# Reshaping a minibinder against a universal stress protein

A phenylalanine on a helix of the target, a universal stress protein from Lactobacillaceae, lay against four side chains of the starting 75-residue minibinder. Every structure and outcome here was computed, and none was measured.

Target sequence: MINTIVVATDGSEAAMRAVEYSTQLAKKFNAKIEIVSVIQYSTVAYHDGSQIFYASMTDSLTKLASDNLSKAASVVEPAGVPFDTHIFKGDARFVLVNEVIENYNPDLIVMGKTGTTVLTRMFIGSTARYVSERADTNVLLVK

Starting binder: SRRVERAYDGLAARARRIIAEVEDPKVKELSRQFLGLVLDLKAKGDPKYIGIYSQALRALEVLFAKDKAQQAANQ

A model of the two together, with the target as the first chain:
Amino acid sequence: MINTIVVATDGSEAAMRAVEYSTQLAKKFNAKIEIVSVIQYSTVAYHDGSQIFYASMTDSLTKLASDNLSKAASVVEPAGVPFDTHIFKGDARFVLVNEVIENYNPDLIVMGKTGTTVLTRMFIGSTARYVSERADTNVLLVK
Amino acid sequence: SRRVERAYDGLAARARRIIAEVEDPKVKELSRQFLGLVLDLKAKGDPKYIGIYSQALRALEVLFAKDKAQQAANQ
Repeated sequence: MINTIVVATDGSEAAMRAVEYSTQLAKKFNAKIEIVSVIQYSTVAYHDGSQIFYASMTDSLTKLASDNLSKAASVVEPAGVPFDTHIFKGDARFVLVNEVIENYNPDLIVMGKTGTTVLTRMFIGSTARYVSERADTNVLLVK
Repeated sequence: SRRVERAYDGLAARARRIIAEVEDPKVKELSRQFLGLVLDLKAKGDPKYIGIYSQALRALEVLFAKDKAQQAANQ
């Protein structure tokens, strides 16, 4: 039985297809959708000047995440399924397998098979690979 | 490591385009800071931050698109 679906979005086309697929599943199972976007950042890099850059970029990164969530919500809302949107900050791999699972206890995590990486030859993005290998819940990768 | 270098080169190339074409001095300065950080990471060969800086570049590209729209509106 599926009661809670987490869907992760990074604004890629694959992520939007993951949102569409999650919406169809939630309708059939009468499930709630938790839509998650992660502002990626690492505290390890702060000693090389990146801290100043990221401090300057905070509003823009938040806006990007918020816009991605708004686009996803616009797909889910017409279907009448209950949903919420969430912004996290950190390493997307660790956020999705730890904080997200702890907070929402999802029965299924849905995400795009590919992300917005510059490595165009990859068929599975690094976040998708890590989550599918390490998450303690079922993972569905959408093409 | 050649894959890592090519990834950072792609980010750098996109940032250089913004620097060359953007009129907003704040966006230009941010893009120059980004370029310096990416080139430093390329020199170190550290793959850990490719995804992080890819996301930051997307945020810069949104600012660049707004700048381009403003340029067109000012014509």

That phenylalanine, F53, met L30, F34 and L37 from binder helix 2 and A56 from helix 3. Helix 3 also lay along target residues Q40 to S42, Y54, M57, S60 and L61.

## 1. K48V and Q55V

What K48V and Q55V did, basically, was sharply reduce predicted binding. Binder K48 had no steady partner, but Q55 had hydrogen-bonded to the target backbone at V38 and Q40. A valine side chain cannot do that, which may explain why the variant could not be placed reliably.

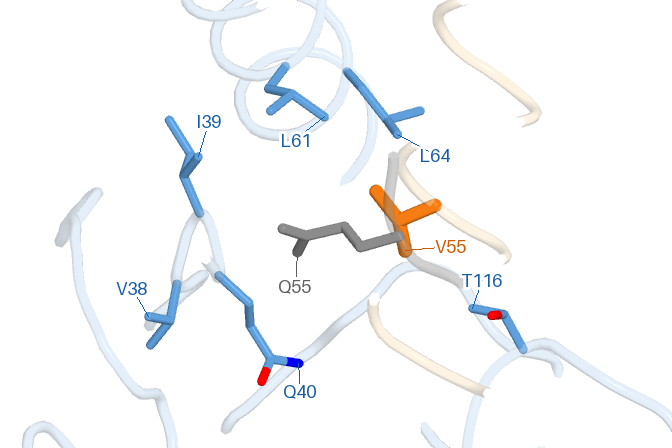
Q55V near target V38, Q40 and L61, with the old side chain gray, the new one orange and target residues blue. Here and below, any dashes link polar atoms that lie close in one sampled model; only those that persist from model to model count as bonds in the text.

## 2. Q55M, R58H and V62D

With Q55M, R58H and V62D in helix 3, modelled binding went far down, and no dependable pose emerged. Methionine lacked the hydrogen-bonding amide, histidine shortened the reach toward target T116, and aspartate put charge near target L64. Any of these could have contributed.

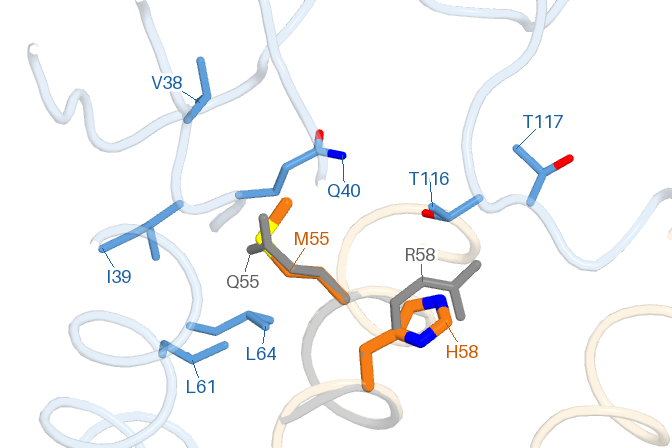
Q55M and R58H laid onto the earlier pose, near target Q40, L61 and T116.

## 3. K48F and R58K

The predicted affinity of the K48F, R58K variant came out about even with the starting binder, which remained the working design. Binder F48 picked up target R93 and K58 still reached target T116, while binder Y49 let go of target S42.

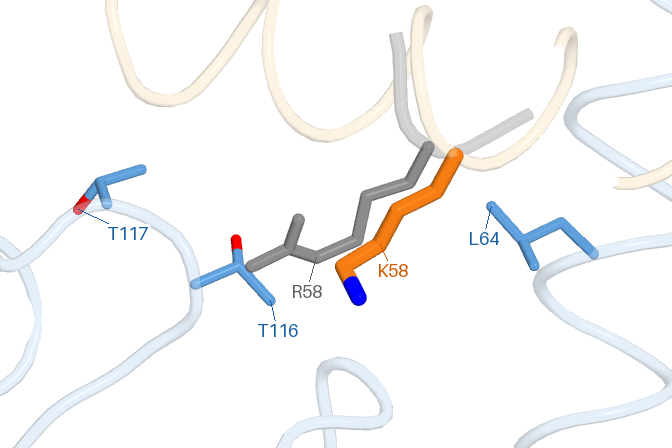
R58K beside target L64, T116 and T117.

## 4. A56N and K66W

The A56N, K66W variant was predicted to bind better and became the working design. Binder A56 had rested against target F53 and Y54; in a shifted pose, asparagine hydrogen-bonded to the target's S42 backbone instead. Binder K66 had lacked a steady partner, whereas tryptophan lay across target K63 and L64 and hydrogen-bonded to D67. An indole, with its broad face and NH donor, plausibly suits that mixed surface, though neither change was tested alone. Binder L63 also gained target S60 and L61.

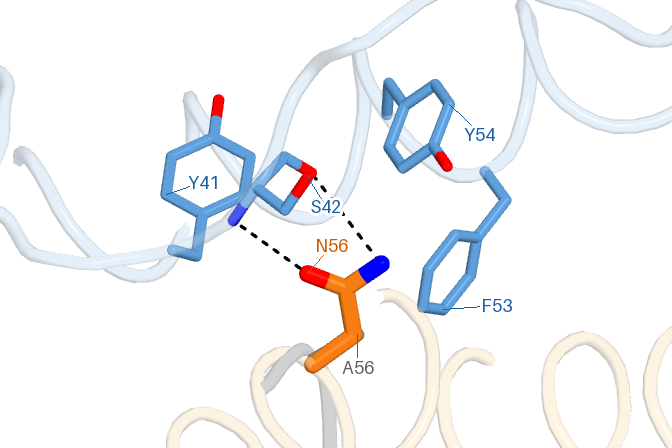
A56N near target S42, F53 and Y54, with the old binder laid onto the new pose.

## 5. Y49L, I52L and Y53F

In computed binding, the Y49L, I52L, Y53F variant was impaired. Binder positions 52 and 53 kept their partners, but L49 only grazed target Y46, on which the tyrosine had leaned. Losing that aromatic contact was a plausible cause.

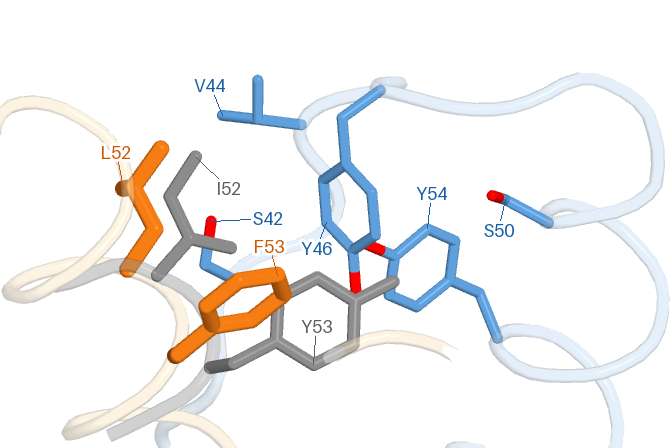
I52L and Y53F beside target S42, V44 and Y46.

## 6. K26S and V62M

Carrying K26S and V62M, the binder roughly matched the working design in predicted binding. Both original residues had been marginal at the interface. In a different pose, binder S26 met target Y21, and M62 met target I2, L108 and N138. The move brought no clear advantage, and neither change was kept.

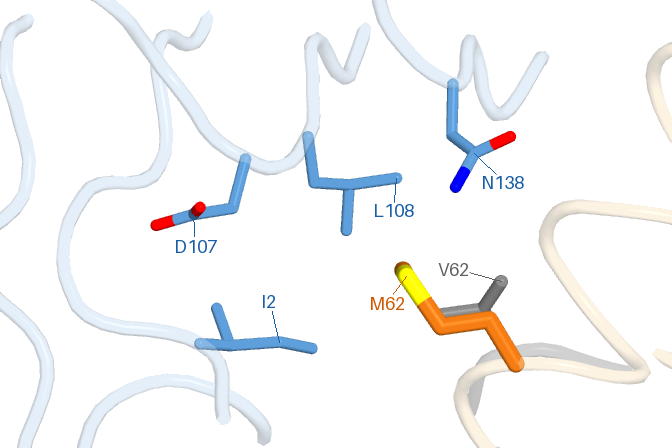
V62M near target I2, L108 and N138, with the old binder laid onto the new pose.

## 7. L30V and L63K

What L30V and L63K did was cut expected binding severely, leaving the pose uncertain. Both leucines had covered the target helix, L30 at F53, S56 and M57, and L63 at S60, L61 and L64. Valine may have been too short, and lysine too polar for a leucine-rich patch.

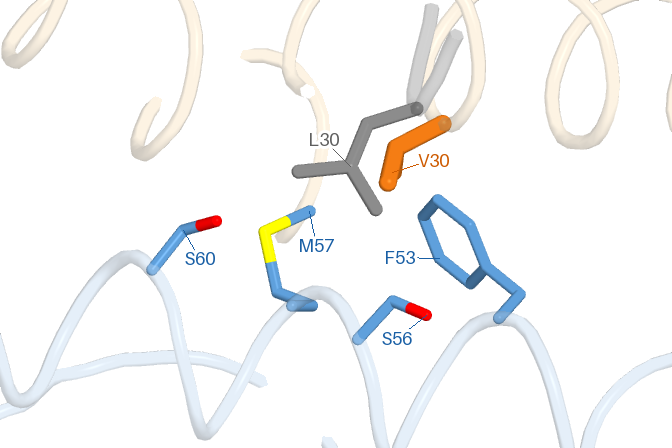
L30V laid onto the earlier pose, near target F53, S56 and M57.

## 8. I52T and W66I

When I52T and W66I were made, predicted binding went down. Threonine kept target S42 but lost V44. Isoleucine retained only target L64, giving up K63 and the D67 hydrogen bond, so both smaller side chains covered less of the site.

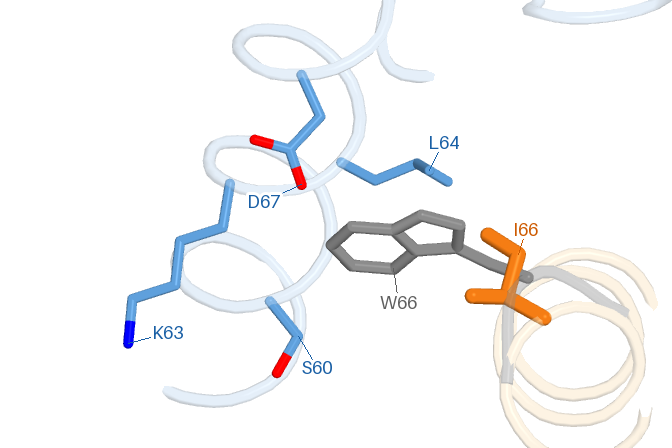
W66I beside target K63, L64 and D67.

## 9. Q33Y and Q55H

The modelled affinity of the Q33Y, Q55H variant came out behind the working design. Where binder Q33 had only brushed the target, tyrosine hydrogen-bonded to its G49 and S50 backbone, and binder H55 added target Y41. However, binder L37 traded target S50 and F53 for H47, perhaps costing more than the new bonds repaid.

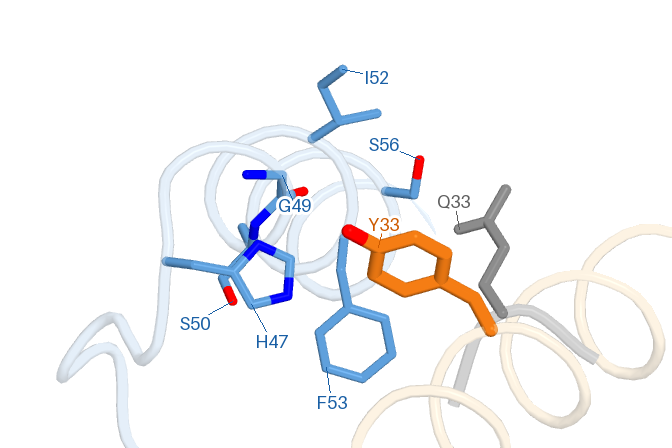
Q33Y beside target G49, S50 and F53.

## 10. F34H, K44R and L63Y

Computed binding for the F34H, K44R, L63Y variant was judged far worse, with no trustworthy pose. Binder K44 had made no lasting contact, so the likelier causes were a more polar ring against target F53 or a bulky tyrosine crowding target S60, L61 and L64.

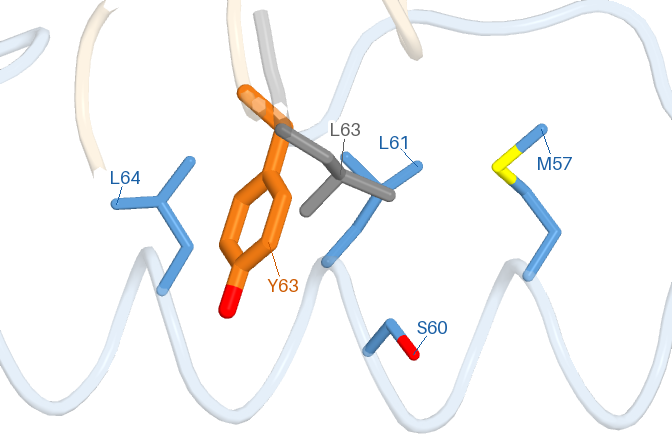
L63Y laid onto the earlier pose, near target S60, L61 and L64.

## 11. K44L, Q55T and N56I

Binding-wise, the K44L, Q55T, N56I variant was predicted to be badly impaired, and its placement was unresolved. Binder Q55 and N56 had both engaged target S42. Isoleucine could not reproduce the asparagine's hydrogen bond, and two adjacent beta-branched residues may also have strained helix 3.

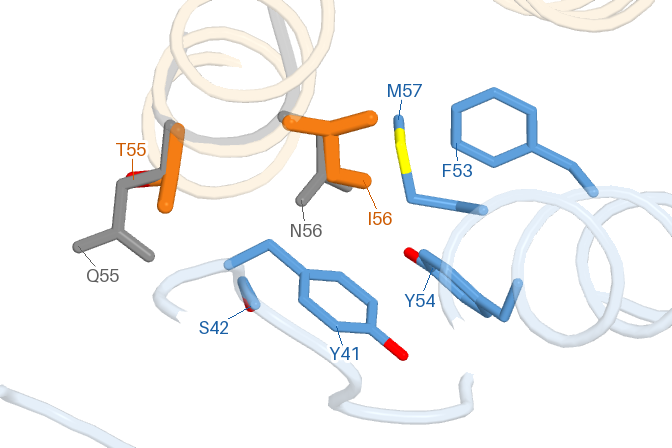
N56I and Q55T laid onto the earlier pose, near target Y41, S42 and Y54.

## 12. L37W and I52P

The binder carrying L37W and I52P outperformed the working design in predicted binding and replaced it. Tryptophan kept the leucine's hold on target S50 and F53 while extending to H47, suggesting that a large ring could bridge loop and helix. Proline kept target V44 but lost S42; lying early in helix 3 may have made it tolerable. The two contributions were not separated.

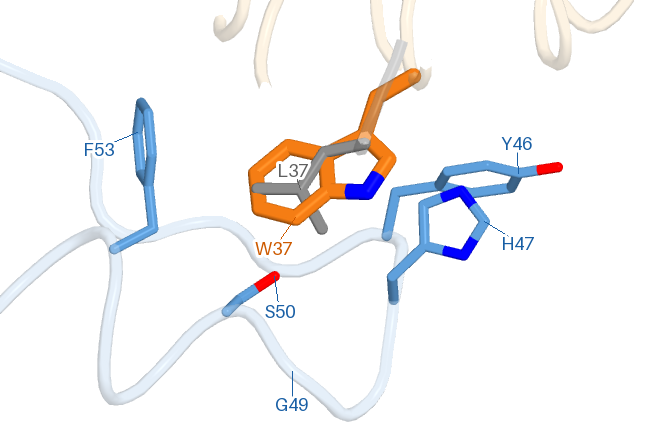
L37W beside target H47, S50 and F53.

## 13. L30Y, D40L and W66L

Together, L30Y, D40L and W66L greatly reduced modelled binding and left no convincing complex. Binder D40 had been peripheral, but replacing W66 removed the donor to target D67, and tyrosine may have been too large against target F53 and S56.

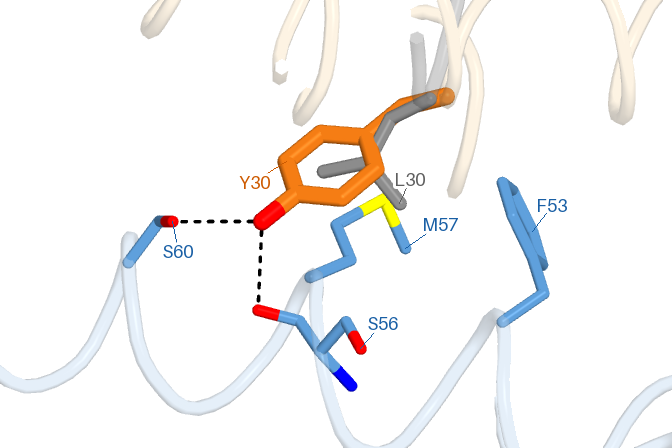
L30Y near target F53, S56 and M57.

## 14. D40L, L60M and V62I

With D40L, L60M and V62I, expected binding fell steeply. Binder position 40 lost its light touch on target Y46 and H47, position 60 switched from target M57 to F53, and position 62 stayed marginal. The salt bridge from binder K26 to target D59 also disappeared. That loss or the repacking around M57 could have mattered.

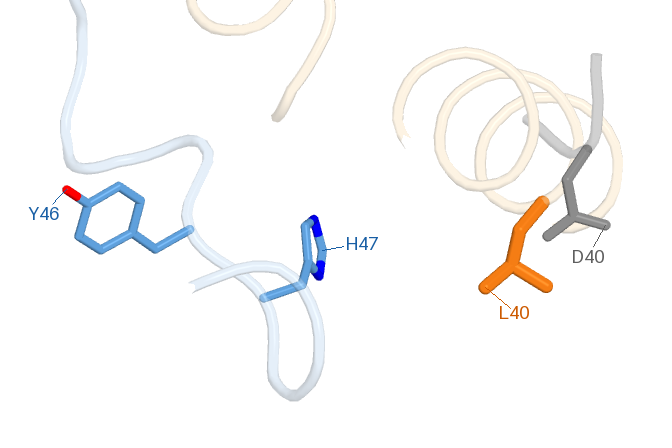
D40L near target Y46 and H47.

## 15. D40N and L63K

The predicted affinity of the D40N, L63K variant came out far behind, without a reliable pose. D40N was a mild change at the rim, whereas L63K again brought charge toward target L61 and L64. This strengthened the case against lysine there, although it was never tried alone.

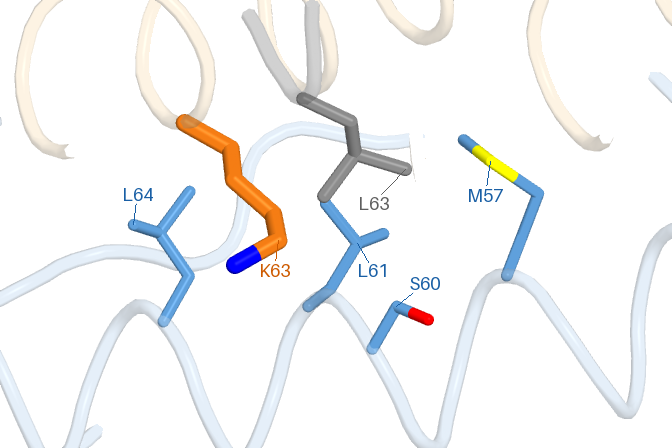
L63K near target S60, L61 and L64.

## 16. D40K, Q55L and V62A

The D40K, Q55L, V62A variant was judged better in computed binding, and all three changes were kept. Binder Q55 had by then contacted only target S42, whereas leucine spread across Q40, Y41 and S42. Binder K40 and A62 remained marginal, and F34 lost target F53. Broader packing on the loop was the likeliest explanation, though unproven.

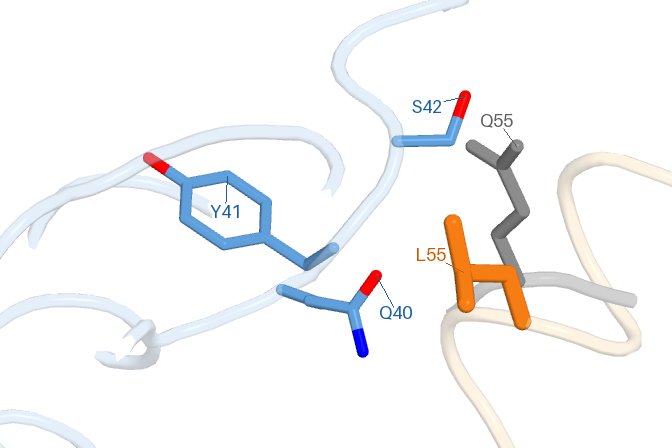
Q55L beside target Q40, Y41 and S42.

## What this target wants

That last variant was the best overall, predicted to bind far better than the start, in a confidently modelled complex. It carried L37W, D40K, I52P, Q55L, A56N, V62A and K66W.

Final binder: SRRVERAYDGLAARARRIIAEVEDPKVKELSRQFLGWVLKLKAKGDPKYIGPYSLNLRALEALFAWDKAQQAANQ

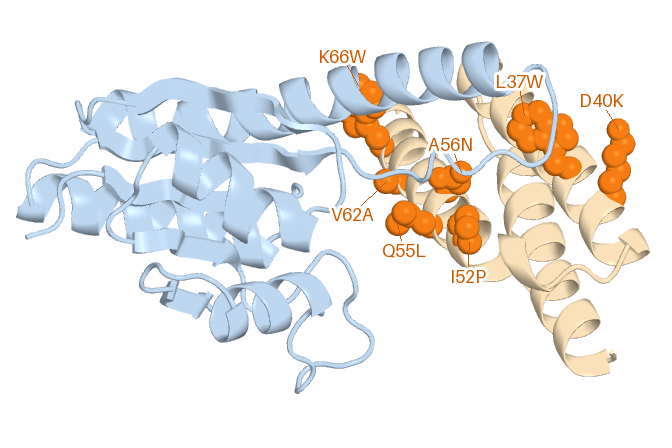
The final complex, with the target pale blue, the binder pale orange and side chains that differ from the start as orange spheres.

Along the target helix, the predictions favored binder leucines at 30, 60 and 63, covering target F53, M57, L61 and L64. Beside them, binder W66 offered a broad ring and a hydrogen bond to target D67, and binder K26 paired with target D59.

Along the target loop, they favored leucine at binder position 55, an amide at 56 for the target's S42 backbone, and aromatics at 37 and 49 for target H47 and Y46, with binder P52 accepted against target V44.

They disfavored variants with lysine or tyrosine at binder position 63, valine or tyrosine at 30, smaller aliphatic residues at 66, or beta-branched residues at 55 and 56. Because every variant combined changes, each of these preferences remains an inference.